# Mutating a nanobody against a Cytophagales ATPase

The starting design is a nanobody (VHH) that sits across a helix and the neighboring loops of an ATPase from Cytophagales, possibly just one domain of that protein. Every structure and outcome here is a computer prediction, with nothing measured at the bench.

Target sequence: MENTYPTIVAAVTGIISKNKGVKRSAILVKDNLKELGLDQLDVVDLILAVEKKYHITIPDEVPVETVTDLARFVYTHAAA

Starting nanobody: QVQLVESGGGLVQAGGSLRLSCAASGSISSIFSMGWYRQAPGKQRELVAAIYASGSTDYADSVKGRFTISRDNAKNTVYLQMNSLKPGDTAVYYCNLVIRTRGTADIYWGQGTQVTVSS

Folding the sequences together gives this model.
Amino acid sequence: MENTYPTIVAAVTGIISKNKGVKRSAILVKDNLKELGLDQLDVVDLILAVEKKYHITIPDEVPVETVTDLARFVYTHAAA
Amino acid sequence: QVQLVESGGGLVQAGGSLRLSCAASGSISSIFSMGWYRQAPGKQRELVAAIYASGSTDYADSVKGRFTISRDNAKNTVYLQMNSLKPGDTAVYYCNLVIRTRGTADIYWGQGTQVTVSS
């Protein structure tokens, strides 16, 4: 599997949909995690799942407010 | 091994202010976030405000513009300044702390402090 930006976005979207029950179509139109209904603890769970999937560490000082924030970090830090 | 001590709750008239404090002590390595949740009788616990190590903050829509979360990193203490209080803010307020280590997260909760806003 290639770690292209679209595949990373799809993977992050899939994790959110699985963990929160939010429809993938809703995630495609809303990028902001708060607007998708994720609270502080949901954001932690999402970060941990992404770190596990891509074998990366996301430093605590990196802002994670949107799906794009996560996808961009993964795209630039995960091996291709 | 981590203890959270909450203070600052109480009874206040509508329109008043309170400041909640939550001090973390013990074996604290790296704080990912601290936050305040509240639970009113018969309702689910809900996020009020959170502050992250990144400096990002999050607020429930119902408290935006009235509540401010802040953190003193030297004291591992989070504050919630609550202004323009309404009877609907009446709840038990819980502090939480998230520490991330080795691909996991530890979540700690305070005992809760009652906030009662009277008309």

Numbering runs sequentially along each chain, with no antibody scheme.

Target Q40 is surrounded by binder side chains: S33, Y37 and N96 hydrogen-bond to it, while A50 and Y52 rest against it. Binder F32, V98, I107 and W109 cover a hydrophobic stretch formed by target L41, V44 and I47. In CDR3, R100 forms salt bridges with target E51 and D60, and CDR2 follows the target's acidic loop from D60 to E65.

## N96Q

Computed binding goes down sharply with N96Q. The glutamine still hydrogen-bonds to target Q40, but binder Y37 loses its own bond to Q40, and both Y37 and W109 come away from target L41. The extra methylene probably disturbs a closely fitted site. The starting design stays.

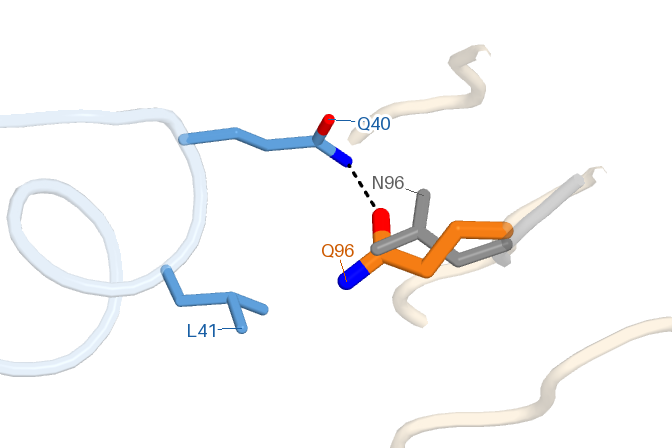
N96Q beside target Q40 and L41, with the old side chain gray, the new one orange and target residues blue. In every panel, a dashed line is a polar contact in that particular model; the text goes by what most predictions agree on, which may be fewer bonds.

## S30R/M34S/S56T

This mutant ranks higher and becomes the best design so far. In CDR1, R30 replaces serine's hydrogen bond to target D60 with a salt bridge and packing. Binder position 34 only grazes target Q40 before and after. In CDR2, T56 still rests on target E65 but gives up the hydrogen bond, and binder Y37 and W109 lose their packing on target L41.

A positive charge beside the acidic loop is a plausible source of the gain, though no mutant isolates it. All three mutations carry forward.

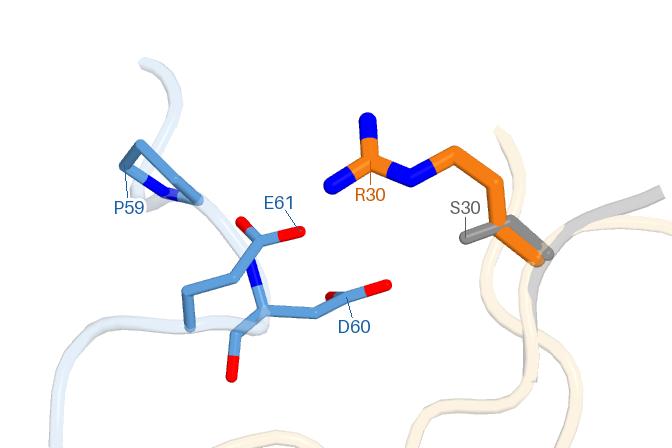
S30R with target P59, D60 and E61.

## I31F/S54Y/V98T

Predicted affinity is essentially unchanged by I31F/S54Y/V98T, so these are not kept. Binder Y54 extends serine's contact with target E61 and P63 to V62 and V64, and hydrogen-bonds to the V64 backbone. Binder F31 finds no stable partner, while T98 touches target V44 as valine does.

Elsewhere, binder Y52 reaches target V43 and T56 bonds to target E65, but R100 leaves target V44. Gains may be offset by setting a polar threonine against a hydrophobic surface.

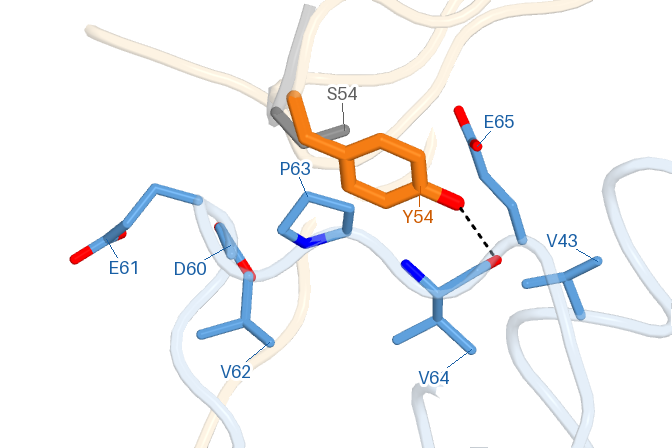
S54Y with target V43 and the loop from D60 to E65.

## A53R/N96H

A53R/N96H ranks far lower and is dropped. In the best design so far, binder A53 lies against target D60 and N96 bonds to target Q40. The mutant cannot be placed reliably on the target, so its contacts are unknown. A histidine ring might crowd the Q40 site, but this pair alone cannot assign blame.

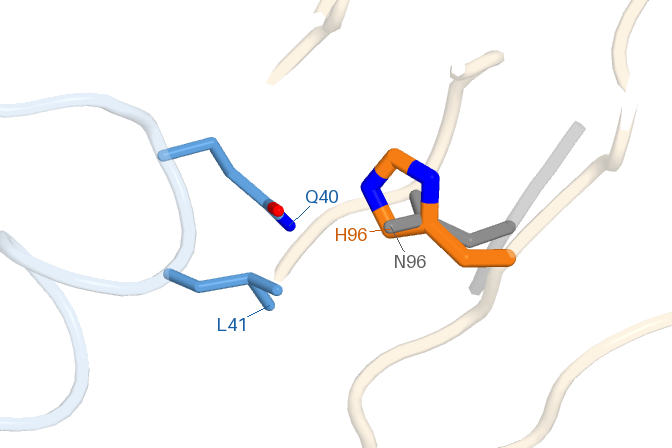
N96H with target Q40 and L41.

## R100K

With R100K alone, computed binding goes up. The lysine in CDR3 keeps arginine's salt bridges to target E51 and D60 and its hydrogen bond to the I58 backbone. Its packing spreads from target V44 to include I47 and L48.

A slim, flexible chain seems to fit this hydrophobic surface better than a broad guanidinium group, while still delivering a charge to the acids. K100 carries forward.

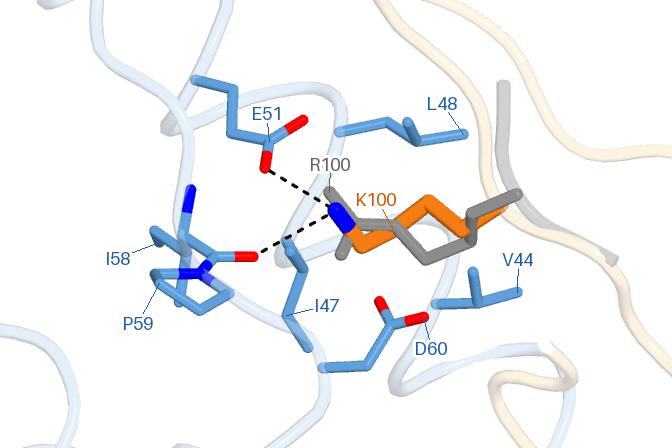
R100K among target V44, I47, L48, E51, I58 and D60.

## T101R/T104Y

The pair T101R/T104Y is computed to be favorable and joins the best design so far. Both CDR3 positions only brush target L48, before and after, and R101 also comes marginally within reach of target E51. Binder A105 now packs against target V44.

These light contacts explain little. A shift in the loop or extra positive charge near an acidic surface could contribute, and neither mutation can be credited separately.

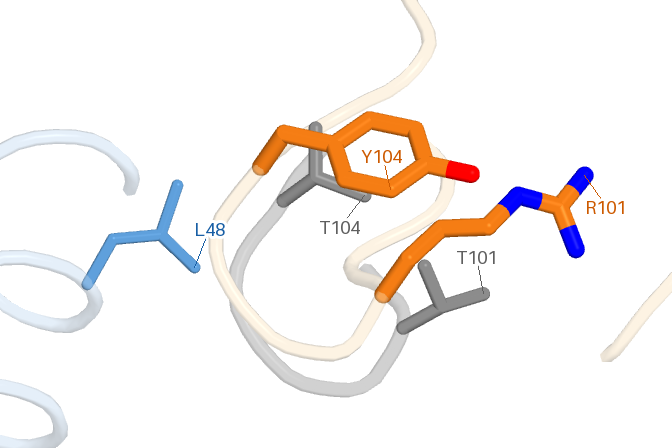
T101R and T104Y near target L48.

## A53R/T56N

A53R/T56N ranks about level with the best design so far and is left behind. Binder R53 keeps the contact with target D60 and adds a salt bridge to E61, while N56 adds a hydrogen bond to target E65. Such polar contacts may only repay the cost of displacing water.

Since A53R is tolerated here, N96H becomes the likelier cause of the earlier A53R/N96H drop.

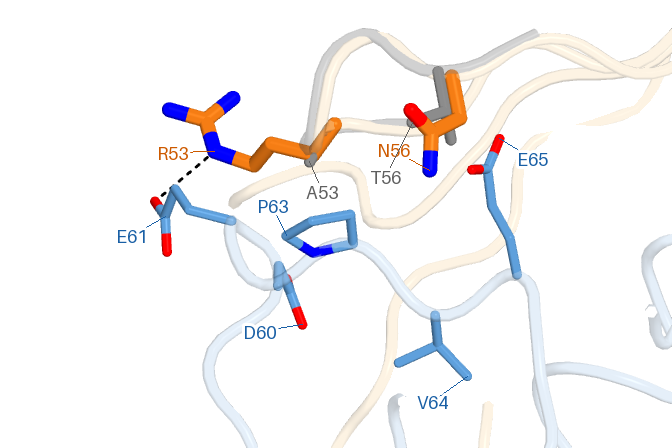
A53R and T56N with target D60, E61, P63, V64 and E65.

## A50K/T56S

Predicted affinity is far lower for A50K/T56S, and no dependable arrangement of the complex emerges. T56S merely restores the starting serine beside target E65, so suspicion falls on A50K. Binder A50 sits directly against target Q40, where a long, charged side chain probably has no room.

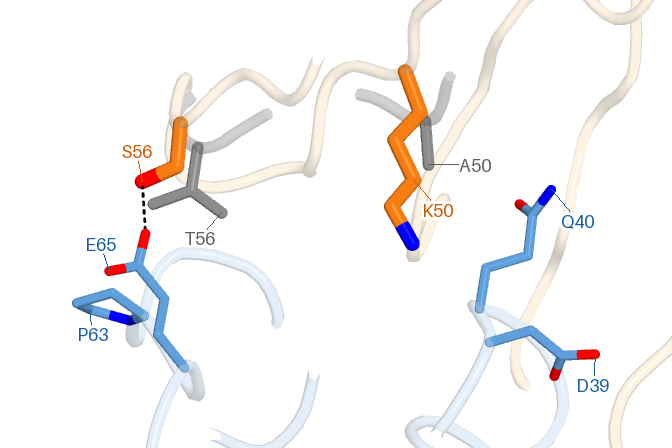
A50K and T56S with target D39, Q40, P63 and E65.

## G35P/S54G

Computed binding falls steeply with G35P/S54G, and the nanobody's placement becomes uncertain. Beforehand, binder G35 lies at the edge of contact with target Q40, and S54 rests on target E61 and P63. Proline could distort the strand beneath the Q40 site, while glycine removes a side chain and may loosen CDR2. The two effects cannot be separated here.

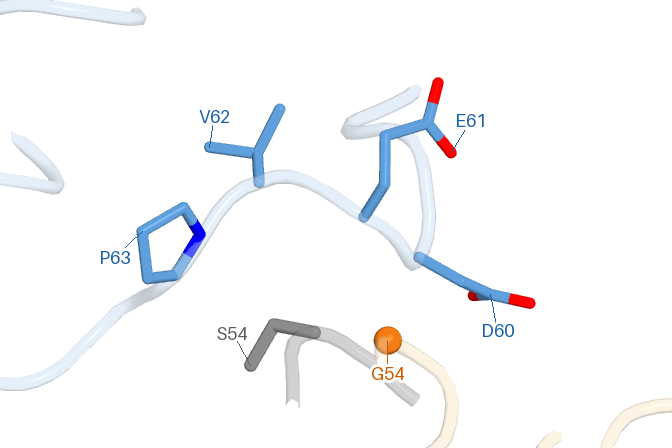
S54G with target D60, E61, V62 and P63.

## D58E/I107M

This combination is computed to be strongly unfavorable. The longer binder E58 adds a salt bridge to its contact with target K34, and M107 covers target L41 as isoleucine does. Binder R30 also gains a salt bridge to target D60, and Y52 a hydrogen bond to target Q40.

However, binder S33 loses both its bond and its packing with Q40, and F32 leaves target D60. New contacts apparently cannot compensate for a disturbed center.

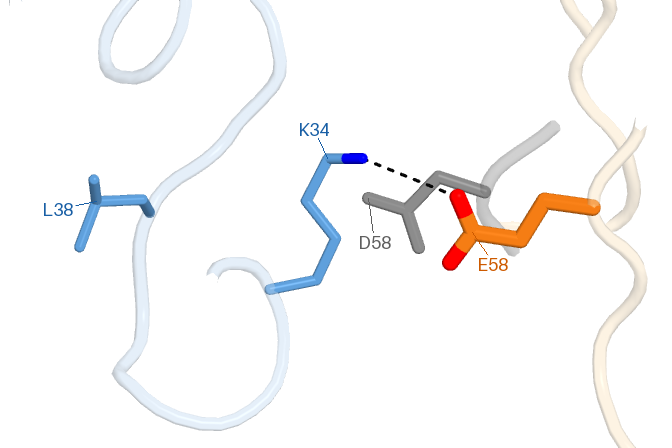
D58E with target K34 and L38.

## G35H

On its own, G35H ranks far lower. There is no trustworthy complex to inspect, but glycine's slight contact with target Q40 suggests a reason: having no side chain at binder position 35 may be what leaves space for Q40.

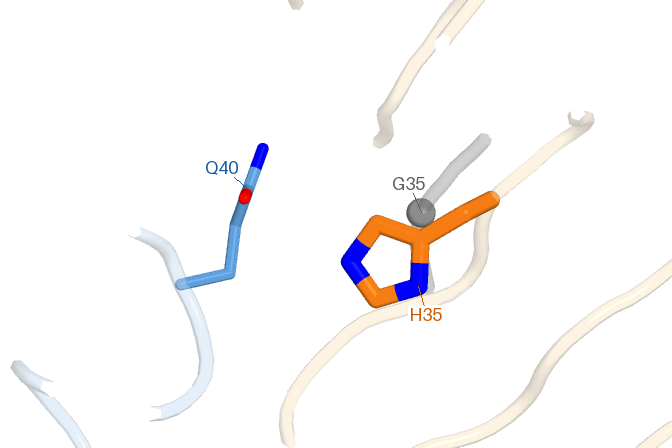
G35H beside target Q40.

## Y52R/K100T/G103Y

Y52R/K100T/G103Y sends computed binding far down and leaves the docking unresolved. Threonine lacks the reach and charge that binder K100 uses to engage target E51 and D60. Y52R removes an aromatic ring from beside target Q40, and G103Y adds bulk to CDR3 near target L48. Any of these could contribute.

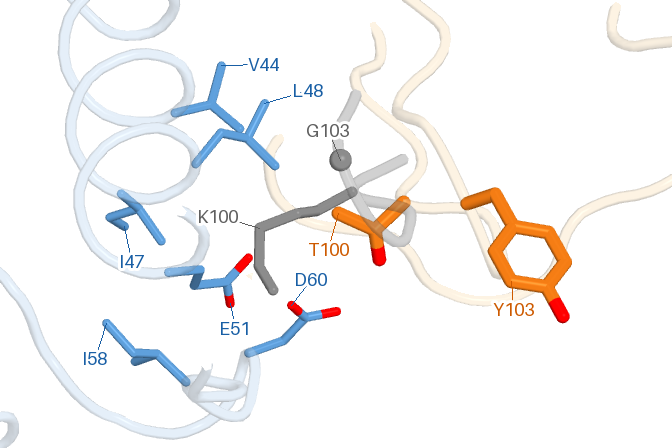
K100T and G103Y laid onto the earlier design's pose, with target V44, I47, L48, E51, I58 and D60.

## N96H/R101K

For N96H/R101K, predicted affinity is much lower. Binder H96 keeps a hydrogen bond to target Q40 and adds packing, while K101 loses only arginine's faint contact with target E51. Binder Y37 gains a bond to target D39, and R30 packs against target E61.

The contacts do not account for the drop. Still, every mutant that replaces N96 fares badly, which suggests that asparagine's size and geometry matter.

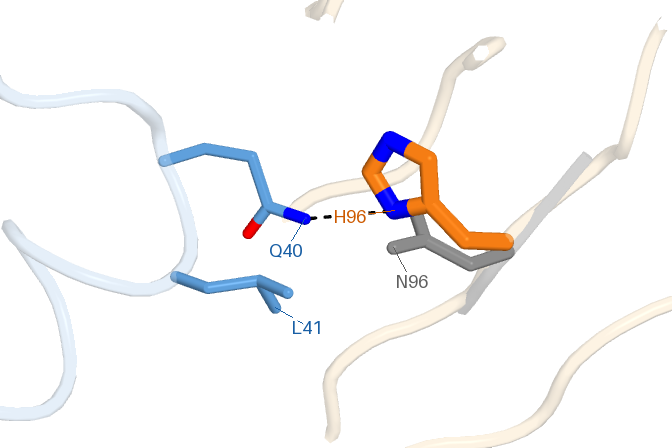
N96H next to target Q40 and L41.

## G35L

G35L is computed to be highly unfavorable, with no reliable placement on the target. Hydrophobic leucine does no better near target Q40 than polar histidine, so lack of space is the simplest reading. That also fits the mutant containing G35P.

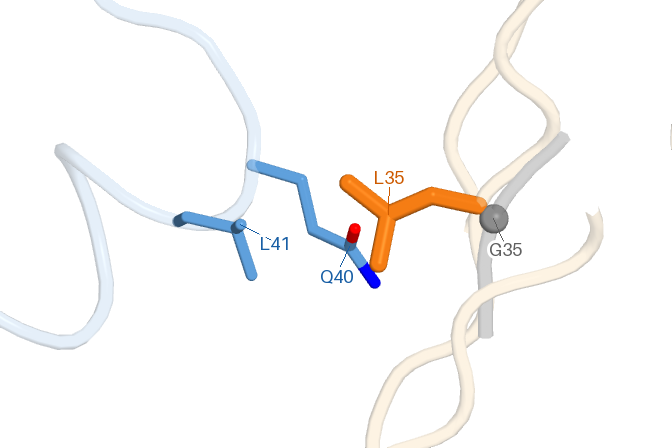
G35L laid onto the earlier design's pose, with target Q40 and L41.

## S33N

The single mutation S33N ranks far below the best design so far. Asparagine bonds to the backbone of target Q40, in place of serine's bond to that residue, and also touches target V44. Binder Y37 gains a bond to target D39.

Meanwhile, binder K100 loses its packing on target V44 and I47 and its bond to the I58 backbone. A slightly larger CDR1 residue thus appears to dislodge an important CDR3 contact.

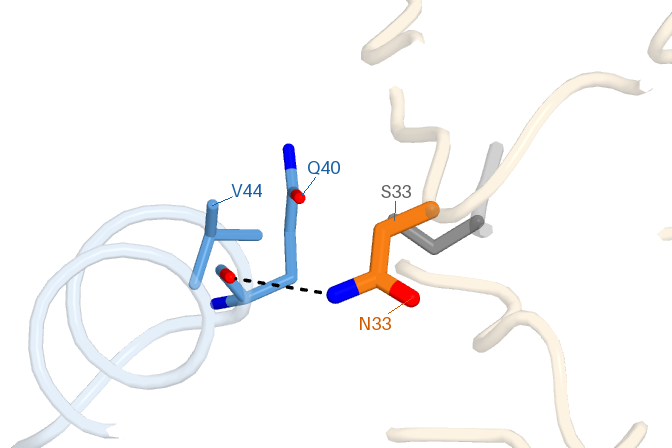
S33N with target Q40 and V44.

## S54L/Y104F

Computed binding goes down with S54L/Y104F, though less severely than with S33N. Binder L54 touches target E61 and P63 just as serine does, and F104 remains barely in reach of target L48. The contacts show no clear cause, although both mutations remove a hydroxyl from a position that may face water.

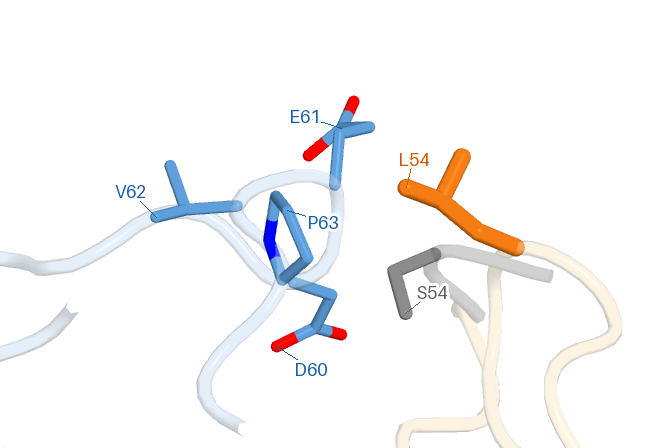
S54L with target D60, E61, V62 and P63.

## The final design

The best design overall is S30R/M34S/S56T/R100K/T101R/T104Y. It ranks far higher than the start, and its interface is predicted with confidence. In this model, binder R30 packs against target D60 and makes its salt bridge with E61.

Final sequence: QVQLVESGGGLVQAGGSLRLSCAASGSISRIFSSGWYRQAPGKQRELVAAIYASGTTDYADSVKGRFTISRDNAKNTVYLQMNSLKPGDTAVYYCNLVIKRRGYADIYWGQGTQVTVSS

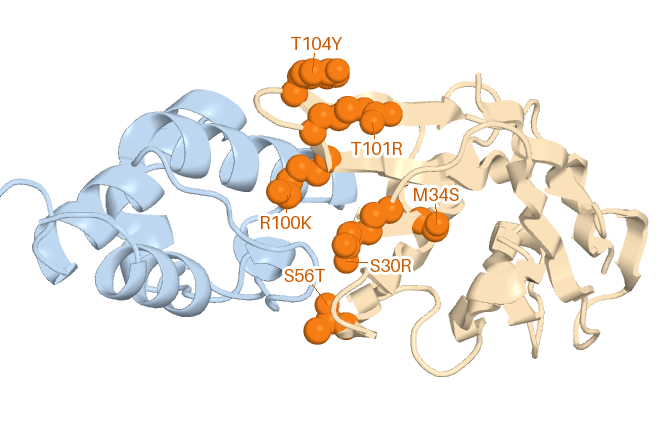
The final complex, with the target pale blue, the binder pale orange and side chains that differ from the start as orange spheres.

## What this target wants from a binder

The predictions favor a closely fitted site for target Q40: binder S33, Y37 and N96 for hydrogen bonds, Y52 for packing, and minimal side chains at G35 and A50. They also favor hydrophobic cover for target L41, V44 and I47, supplied by binder F32, V98, A105 and I107.

At binder position 100, lysine is preferred to arginine, lying along the target helix while pairing with E51 and D60. Arginines at binder positions 30 and 101 and tyrosine at 104 belong to favorable combinations, though their individual worth is unknown.

Extra CDR2 contacts with the target's acidic loop bring no clear predicted gain in the combinations tried. Above all, the predictions argue against enlarging binder positions 33, 35, 96 and probably 50, or trading the contacts of S33 and K100 for new ones at the rim.